Shaping a minibinder for an archaeal NusA-like factor

An exposed strand edge offers backbone groups that need hydrogen-bond partners, while the helices beside it mix hydrocarbon with charge. A binder has to satisfy both kinds of chemistry at once at this site on the NusA-like transcription termination signal-binding factor from Archaea. All structures and binding effects described here are computer predictions, not laboratory measurements.

Target sequence: MTLLITNDTLALVSALEKISNARVIECIDSEKELIYIVQEGDARLAIGKNGENAKRLSRDAGKNVQIVEISEDPVKFVKNYIGNRMDYSVELKESSIIITTDDYNKGRIIGKGGTKVKILGSLLKRHYNLQVKVN

Starting minibinder: NSEDEGALRFRIRSRRHGDRETAEVEGEPPSIDALVYLALRYDVELQFRAMEASGAEEAEEEVTVPASPRARRRLMRRLERELAAQ

Computed backbone of the complex, before any changes:
Amino acid sequence: MTLLITNDTLALVSALEKISNARVIECIDSEKELIYIVQEGDARLAIGKNGENAKRLSRDAGKNVQIVEISEDPVKFVKNYIGNRMDYSVELKESSIIITTDDYNKGRIIGKGGTKVKILGSLLKRHYNLQVKVN
Amino acid sequence: NSEDEGALRFRIRSRRHGDRETAEVEGEPPSIDALVYLALRYDVELQFRAMEASGAEEAEEEVTVPASPRARRRLMRRLERELAAQ
């Protein structure tokens, strides 16, 4: 497994840890969003009361903030990333995570320009050495 | 020896390119708990500061993280003190 850490991402991680008591593992700074990977069980701490921590970071960065809990189970991690507000299934087959859903929800999972699925693929590769496929 | 039994070993390769500092952390387990990840993150911060002070453009280090949660907490406290002292 290979972790890539930069001085910029260390600063973003530190900012969230200081305003919350969440243990932050990494931050992905993309054009459209900041994605924070936090310790399992710490998402509520990271988000804050009424979402105030996430809202503050979103205002300061000028983009959306998403909080995702890490898990030892990659299937659970994918469910944490996608959420529970749409219907889909997740399976681990060989070295790939297979996400199966209808055509409407497929677009939501892939994201505009494929951005959300590319980030998920990068996370799965770094943390689990897995690939992702959306059927 | 029994003290090293189950110890986690990671290799850290740090590099400075322009104003951006990057570290590749290569290690064994398929999953990392928060204490292991935090220990590695603080060690990376120490490497960046040492490289800045010495003017080095690259550094490579093997880091051993204790398998015991109690020993990992002790390591984390030590690393926090070292960062605060700089």

At the outset, the binder's second strand pairs with the target strand running from M1 toward N7, and the binder's first helix lies across target L3, I5, L10, V13 and I25. Each mutant is made from, and compared with, the incumbent: the best design so far, initially the starting one. Substitutions are always in the binder.

What happens to affinity for the target when V25S and Y37I are introduced?

Result: Predicted affinity falls sharply. In the starting design, strand residue V25 shares a backbone hydrogen bond with target L3, while helix residue Y37 rests against target L3 and I25 and hydrogen-bonds to the I25 backbone. The mutant cannot be placed reliably on the target. Serine is a weaker strand former and isoleucine lacks tyrosine's reach and hydroxyl, so either could be responsible.

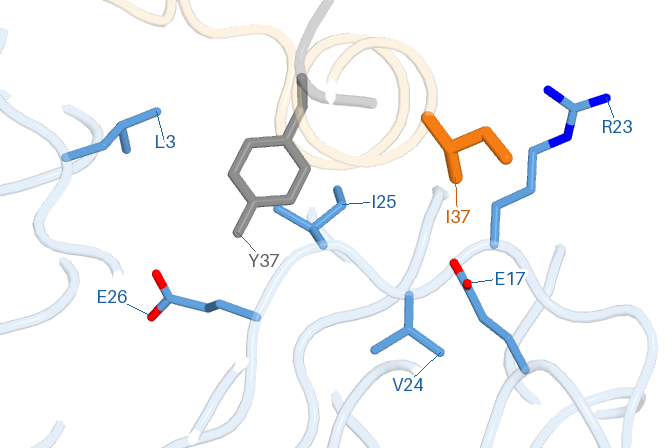
Y37I overlaid on the earlier pose near target L3 and I25, with the old side chain gray, the new one orange and target residues blue. Throughout, dashed lines are the polar contacts of just the one model drawn; only those that persist from model to model count as bonds in the text.

Do P30L and D43I bring about stronger binding than the incumbent's?

Result: Yes, much stronger binding is predicted, and both are carried forward. Loop residue P30 has no consistent target contact, whereas L30 meets target M1, R126 and H127 and forms a backbone hydrogen bond with R126. Leucine supplies a longer hydrophobic side chain and the backbone NH that proline lacks. Helix position 43 makes no lasting target contact before or after, but an indirect contribution cannot be excluded.

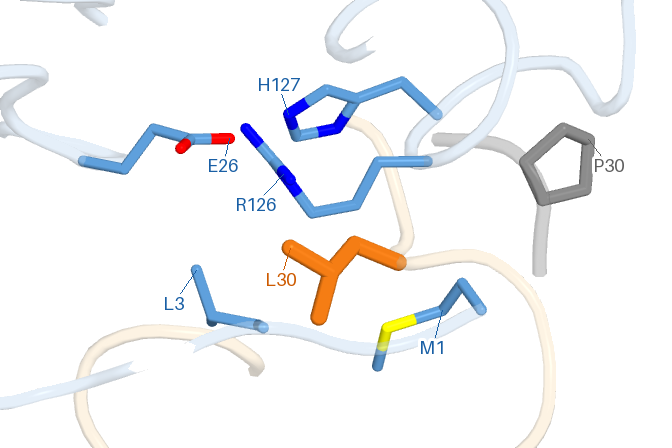
P30L near target M1, R126 and H127, with the old binder overlaid on the new pose.

What verdict would you give P29F for binding the target?

Result: Favourable; predicted binding goes up, and F29 joins the incumbent. In the loop after the binder's second strand, proline touches only target N129, while phenylalanine reaches target M1, T2, L3 and R126. The ring probably helps by covering nonpolar surface between the target's strand and helix. Binder L30 gives up R126 and gains target Y128, and binder Y37 gains a hydrogen bond to target H127.

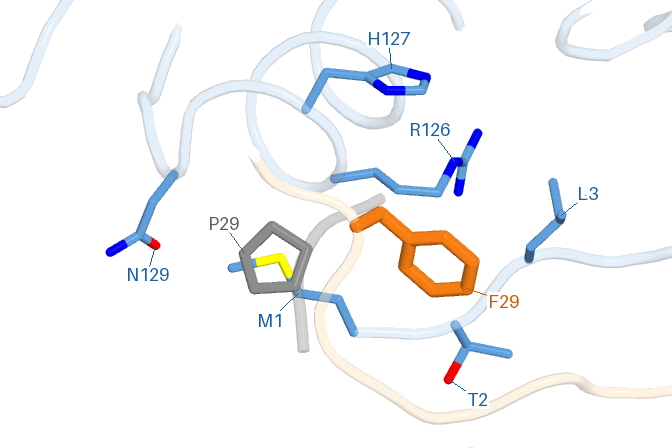
P29F among target M1, T2, L3, R126 and N129.

Say we engineer E24K and E28D into the binder. Gain, loss, or no real change?

Result: A large predicted loss. Strand position 24 touches target T2 with either charge, and loop position 28 stays clear of the target. Nearby, binder F29 loses target R126 and binder L30 loses target Y128. The charge reversal or the shorter acid may unsettle the loop, though their own contacts do not explain the drop.

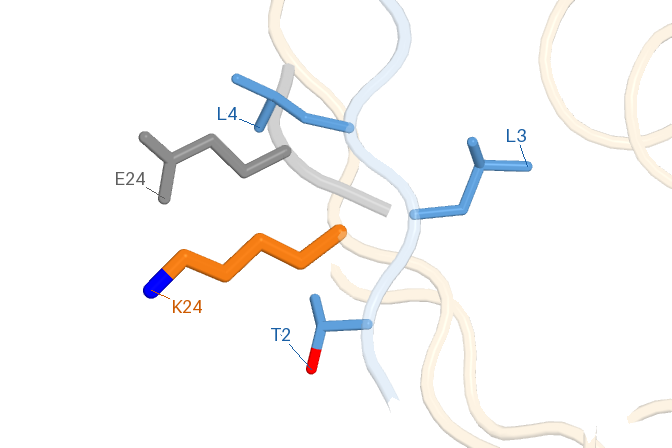
E24K beside target T2, L3 and L4.

How does affinity respond to R41Q?

Result: Modelled affinity falls steeply. From the binder's first helix, R41 lies along target L10 and V13, forms a salt bridge with target E17 and hydrogen-bonds to the backbone of target V24 and I25. Glutamine retains only L10. Shorter and uncharged, it apparently cannot replace arginine's combination of a hydrocarbon stem and a positive tip rich in hydrogen-bond donors.

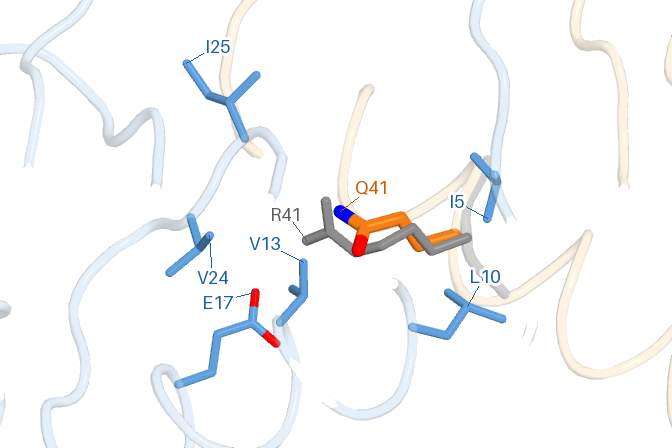
R41Q with target L10, V13, E17, V24 and I25.

Does the binder hold on more tightly with E21Q and L30T?

Result: No, predicted binding weakens greatly. Strand position 21 keeps its backbone hydrogen bonds to target N7. In the loop, L30 touches target H127, Y128 and N129, but the smaller, more polar threonine reaches only N129. That lost coverage is a plausible cause, although E21Q may share the cost.

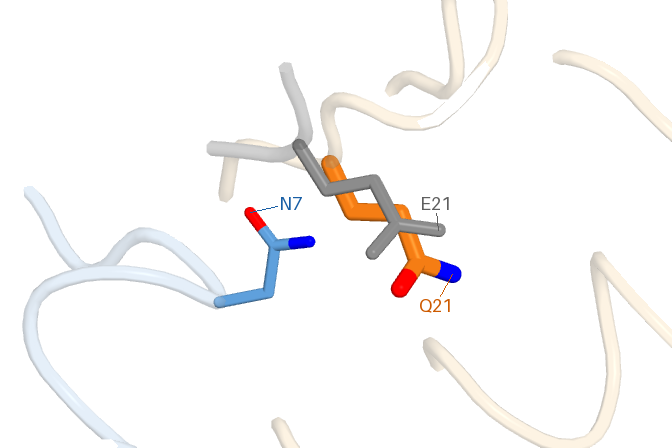
E21Q next to target N7.

What is the verdict on D33G?

Result: Strongly unfavourable; computed binding goes down. D33, in the loop just before the binder's first helix, only grazes target I25 and Q39, and glycine only grazes target H127. Contacts rearrange around it: binder A34 gains target I25 and I70, while binder F29 loses target R126 and binder L30 loses target Y128. Aspartate often caps the start of a helix, so flexible glycine may remove structural support.

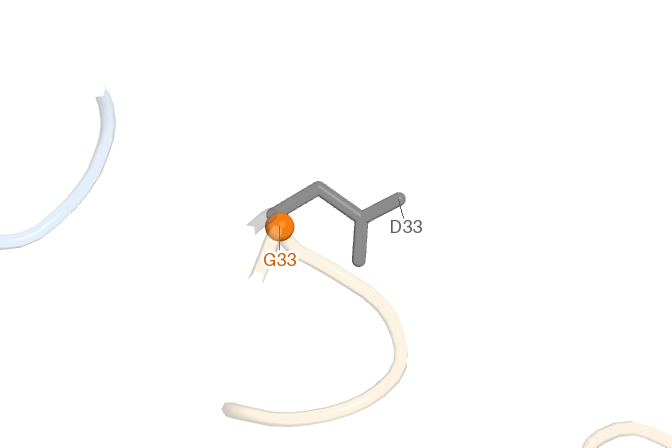
D33G with the old binder overlaid on the new pose and no target residue near enough to draw.

Suppose we put in E21R and E45T. Gain, loss, or no real change?

Result: No real change is predicted, and the incumbent stays. Arginine at strand position 21 preserves the hydrogen bonds to target N7, which use the binder's backbone. Threonine at helix position 45 brushes target L10 as lightly as glutamate does. Neither charge appears essential, though opposing effects could cancel.

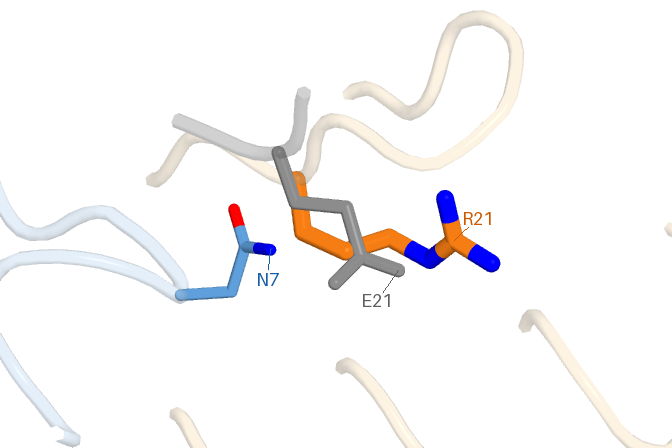
E21R next to target N7.

What happens to affinity when E21Y is introduced alone?

Result: Predicted affinity falls. Tyrosine keeps this strand position's hydrogen bonds and side-by-side contact with target N7, and the ring finds no new partner. The contacts offer no explanation for the decline.

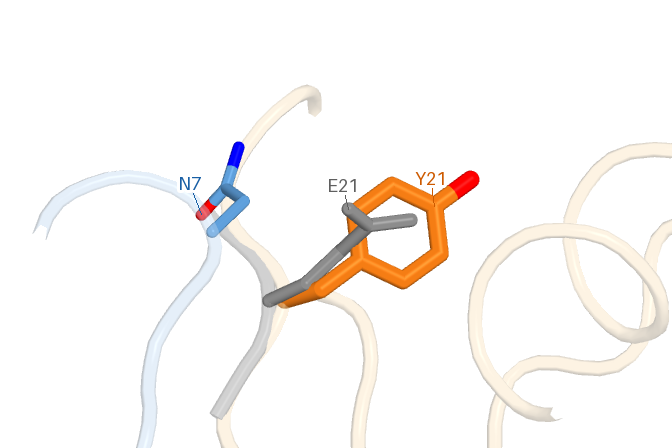
E21Y next to target N7.

Do R41K and E45Q bring about stronger binding?

Result: No, binding is expected to weaken considerably. Both sit in the binder's first helix. K41 keeps target L10 and V13, the E17 salt bridge and the V24 hydrogen bond, but misses the I25 backbone. Q45 settles closer to target L10, while binder F29 and L30 lose contacts. Arginine's branched tip may matter beyond its charge, although this pair does not isolate it.

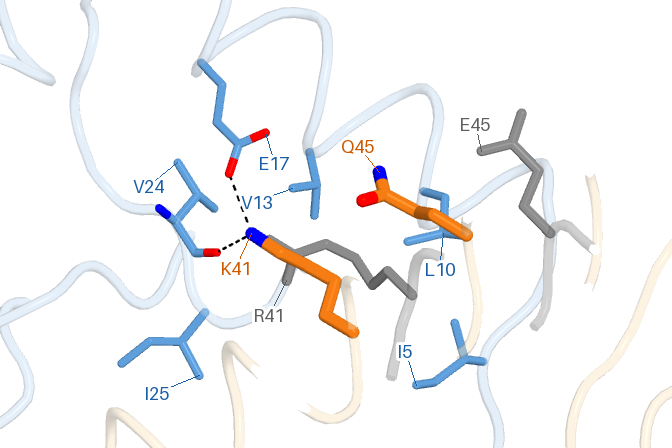
R41K and E45Q with target L10, V13, E17, V24 and I25.

How would you judge D19H for binding the target?

Result: Unfavourable; predicted binding goes down. This loop position, just before the binder's second strand, keeps its backbone hydrogen bond to target N7. However, binder T22 loses target T6, and binder A34 loses target R23 and its hydrogen bond to Q39. Aspartate often suits tight turns, so the bulkier histidine may subtly alter the fit.

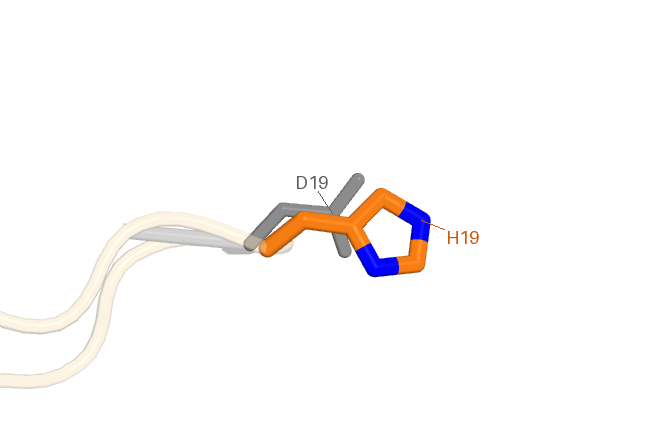
D19H, with no target residue near enough to draw.

Say we engineer in V25N and F29N. Gain, loss, or no real change?

Result: A large modelled loss. In the strand, N25 touches and hydrogen-bonds to target L3, but valine's backbone-to-backbone bond is gone, as is the one between binder G27 and target M1. In the loop, N29 keeps only target M1, giving up T2, L3 and R126. Asparagine likely suits neither the strand pairing nor the nonpolar patch, but the two effects cannot be separated.

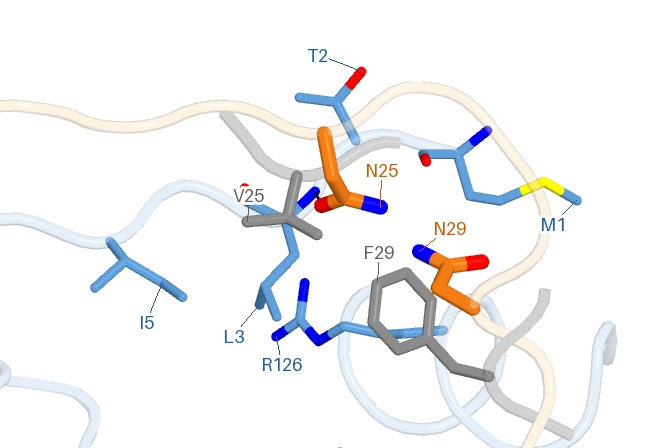
V25N and F29N with target M1, T2, L3, I5 and R126.

What do T22G and A23L do to affinity?

Result: Predicted affinity drops a long way. Both lie in the pairing strand, where G22 loses threonine's contact with target T6 and merely skims I5. L23 keeps the backbone bond to target I5 and adds side-chain contact, but the binder shifts, and its D19 and E21 each lose a hydrogen bond to target N7. Glycine may loosen the strand, or leucine may crowd the interface.

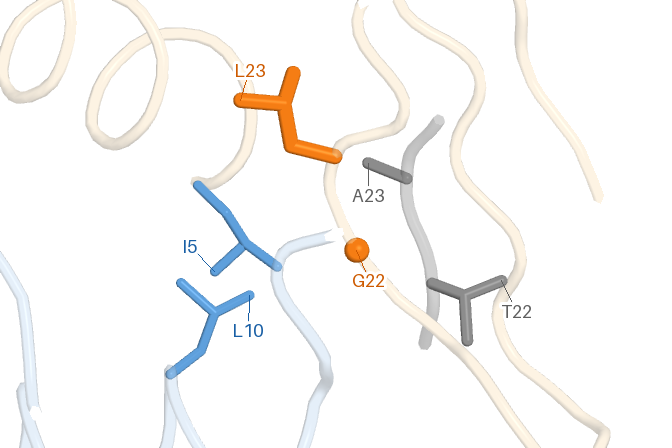
T22G and A23L near target I5 and L10, with the old binder overlaid on the new pose.

Is binding stronger than the incumbent's with V25D and E45K?

Result: No, it is predicted to be much weaker. Strand residue D25 makes backbone bonds with target T2 as well as L3, but binder G27 loses its bond to target M1. Helix residue K45 makes fuller contact with target L10. A carboxylate near target L3 and I5 is the likelier liability, though each polar replacement of V25 has come with another substitution.

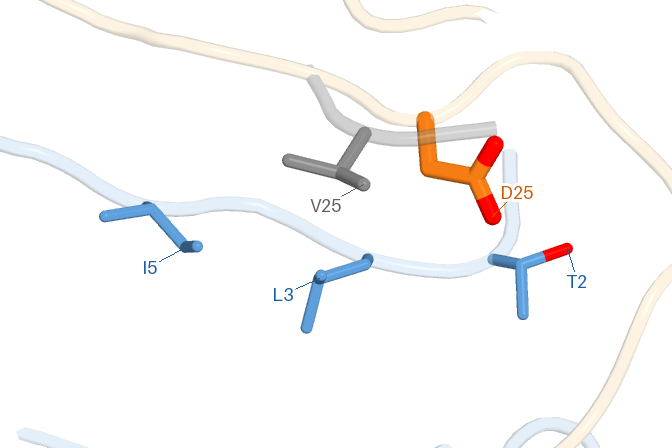
V25D with target T2, L3 and I5.

What verdict would you give E45R together with R73E?

Result: Favourable; computed binding goes up, and both are carried forward. In the first helix, R45 lies against target L10, which glutamate only brushes, and binder V25 gains target I5. Position 73, in the second helix, has no consistent target contact either way. Positive charge may suit the neighbourhood of target E17, but R45 shows no salt bridge. Touching L10 is no guarantee, since Q45 and K45 do so in poorer mutants, and the credit belongs to the pair.

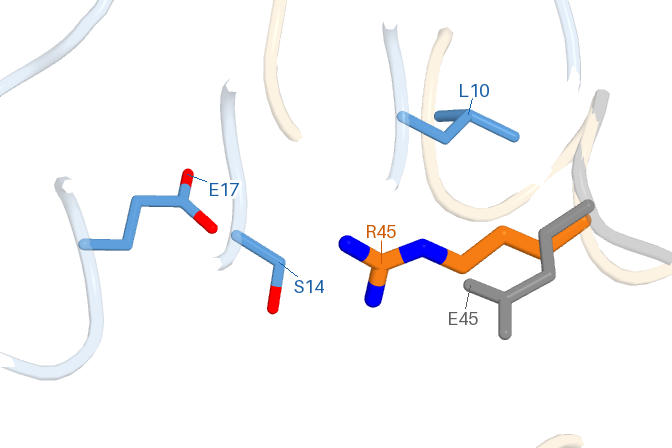
E45R with target L10, S14 and E17.

Suppose we add E21N and G27F. Gain, loss, or no real change?

Result: A predicted loss. N21 keeps the contacts with target N7. Farther along the strand, F27 retains glycine's backbone bond to target M1 and spreads over M1, T2, L3 and R126, the patch binder F29 already covers. F29 loses M1, so the rings may compete. Binder D19 also loses its bond to target N7, and either substitution could contribute.

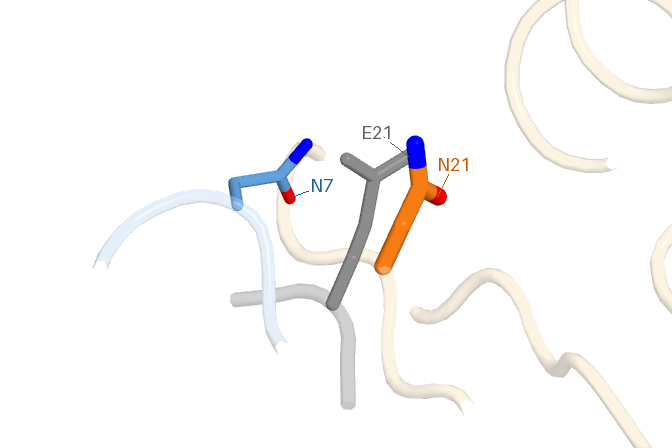
E21N next to target N7.

What happens to affinity when E26Q and F29Y are introduced?

Result: Predicted affinity holds steady, and neither is kept. Strand residue Q26 makes firmer contact with target T2 than glutamate does. Loop residue Y29 keeps only target M1, and binder L30 loses target H127. An aromatic ring may be enough at 29 despite the reduced contact, or Q26 may compensate.

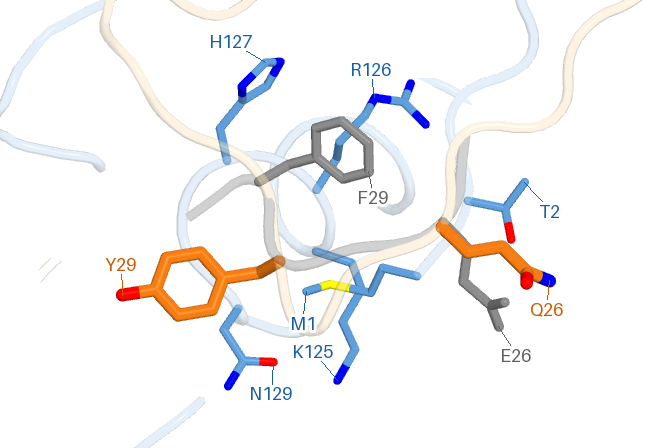
E26Q and F29Y near target M1, T2 and R126, with the old binder overlaid on the new pose.

Do E26S and A34F bring about stronger binding?

Result: No; modelled binding matches the incumbent's, which stays. Strand position 26 remains in slight contact with target M1 and T2. At the start of the first helix, F34 keeps target R23 but loses alanine's contact and backbone bond with target Q39. Binder R45 gains a hydrogen bond to target S14, while binder V25 loses target I5. These exchanges seem to balance.

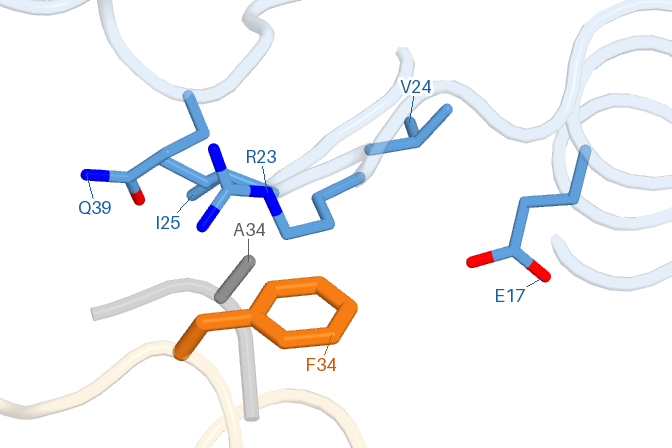
A34F with target R23, I25 and Q39.

What is the verdict on F48H?

Result: Strongly unfavourable; predicted binding goes down. Far along the first helix, F48 covers target T6, N7 and L10, whereas histidine hardly reaches L10. Its smaller, more polar ring is probably a poor substitute for phenylalanine's broad hydrophobic face.

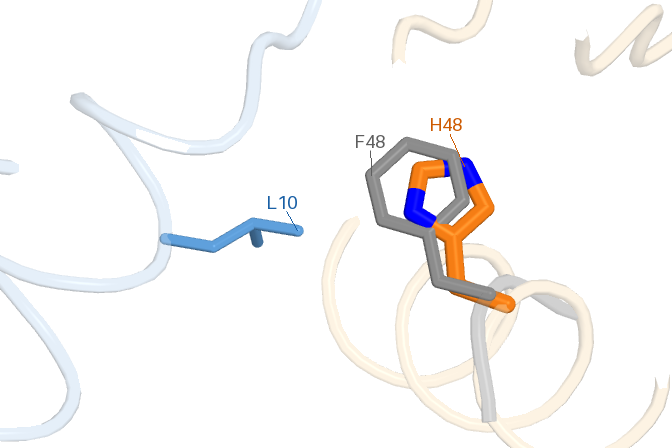
F48H near target L10, with the old binder overlaid on the new pose.

The best design overall carries P29F, P30L, D43I, E45R and R73E. It is predicted to bind far better than the starting design, with a confidently modelled interface.

Final sequence: NSEDEGALRFRIRSRRHGDRETAEVEGEFLSIDALVYLALRYIVRLQFRAMEASGAEEAEEEVTVPASPRARERLMRRLERELAAQ

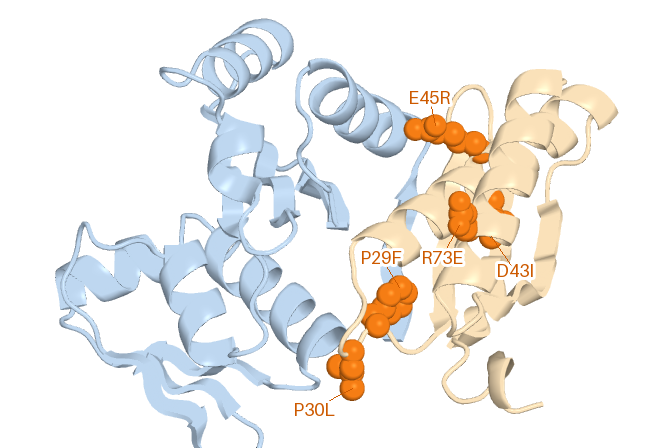
The final complex, with the target pale blue, the binder pale orange and side chains that differ from the start as orange spheres.

What does this target want from a binder?

The predictions favour an intact strand, with binder positions 21, 23, 25 and 27 pairing backbone to backbone with target N7, I5, L3 and M1. They favour keeping T22, hydrophobic V25 and small residues at 23 and 27, although this evidence comes from paired substitutions. In the following loop, they favour an aromatic ring at 29 over target M1 to L3 and R126, and leucine at 30 against target H127 to N129.

On the helix, the clearest predicted preferences are arginine at 41, linking target E17 with the V24 and I25 backbone, and phenylalanine at 48 over target L10. Y37 and V44 cover target L3, I25 and I5, and R45 is favoured in company with E73. Positions 26 and 34 appear more tolerant. The predictions argue against shrinking the main anchors or making the hydrophobic ones polar, against tyrosine at 21, and against disturbing D19 or D33, loop residues that may matter more for shape than for side-chain contact.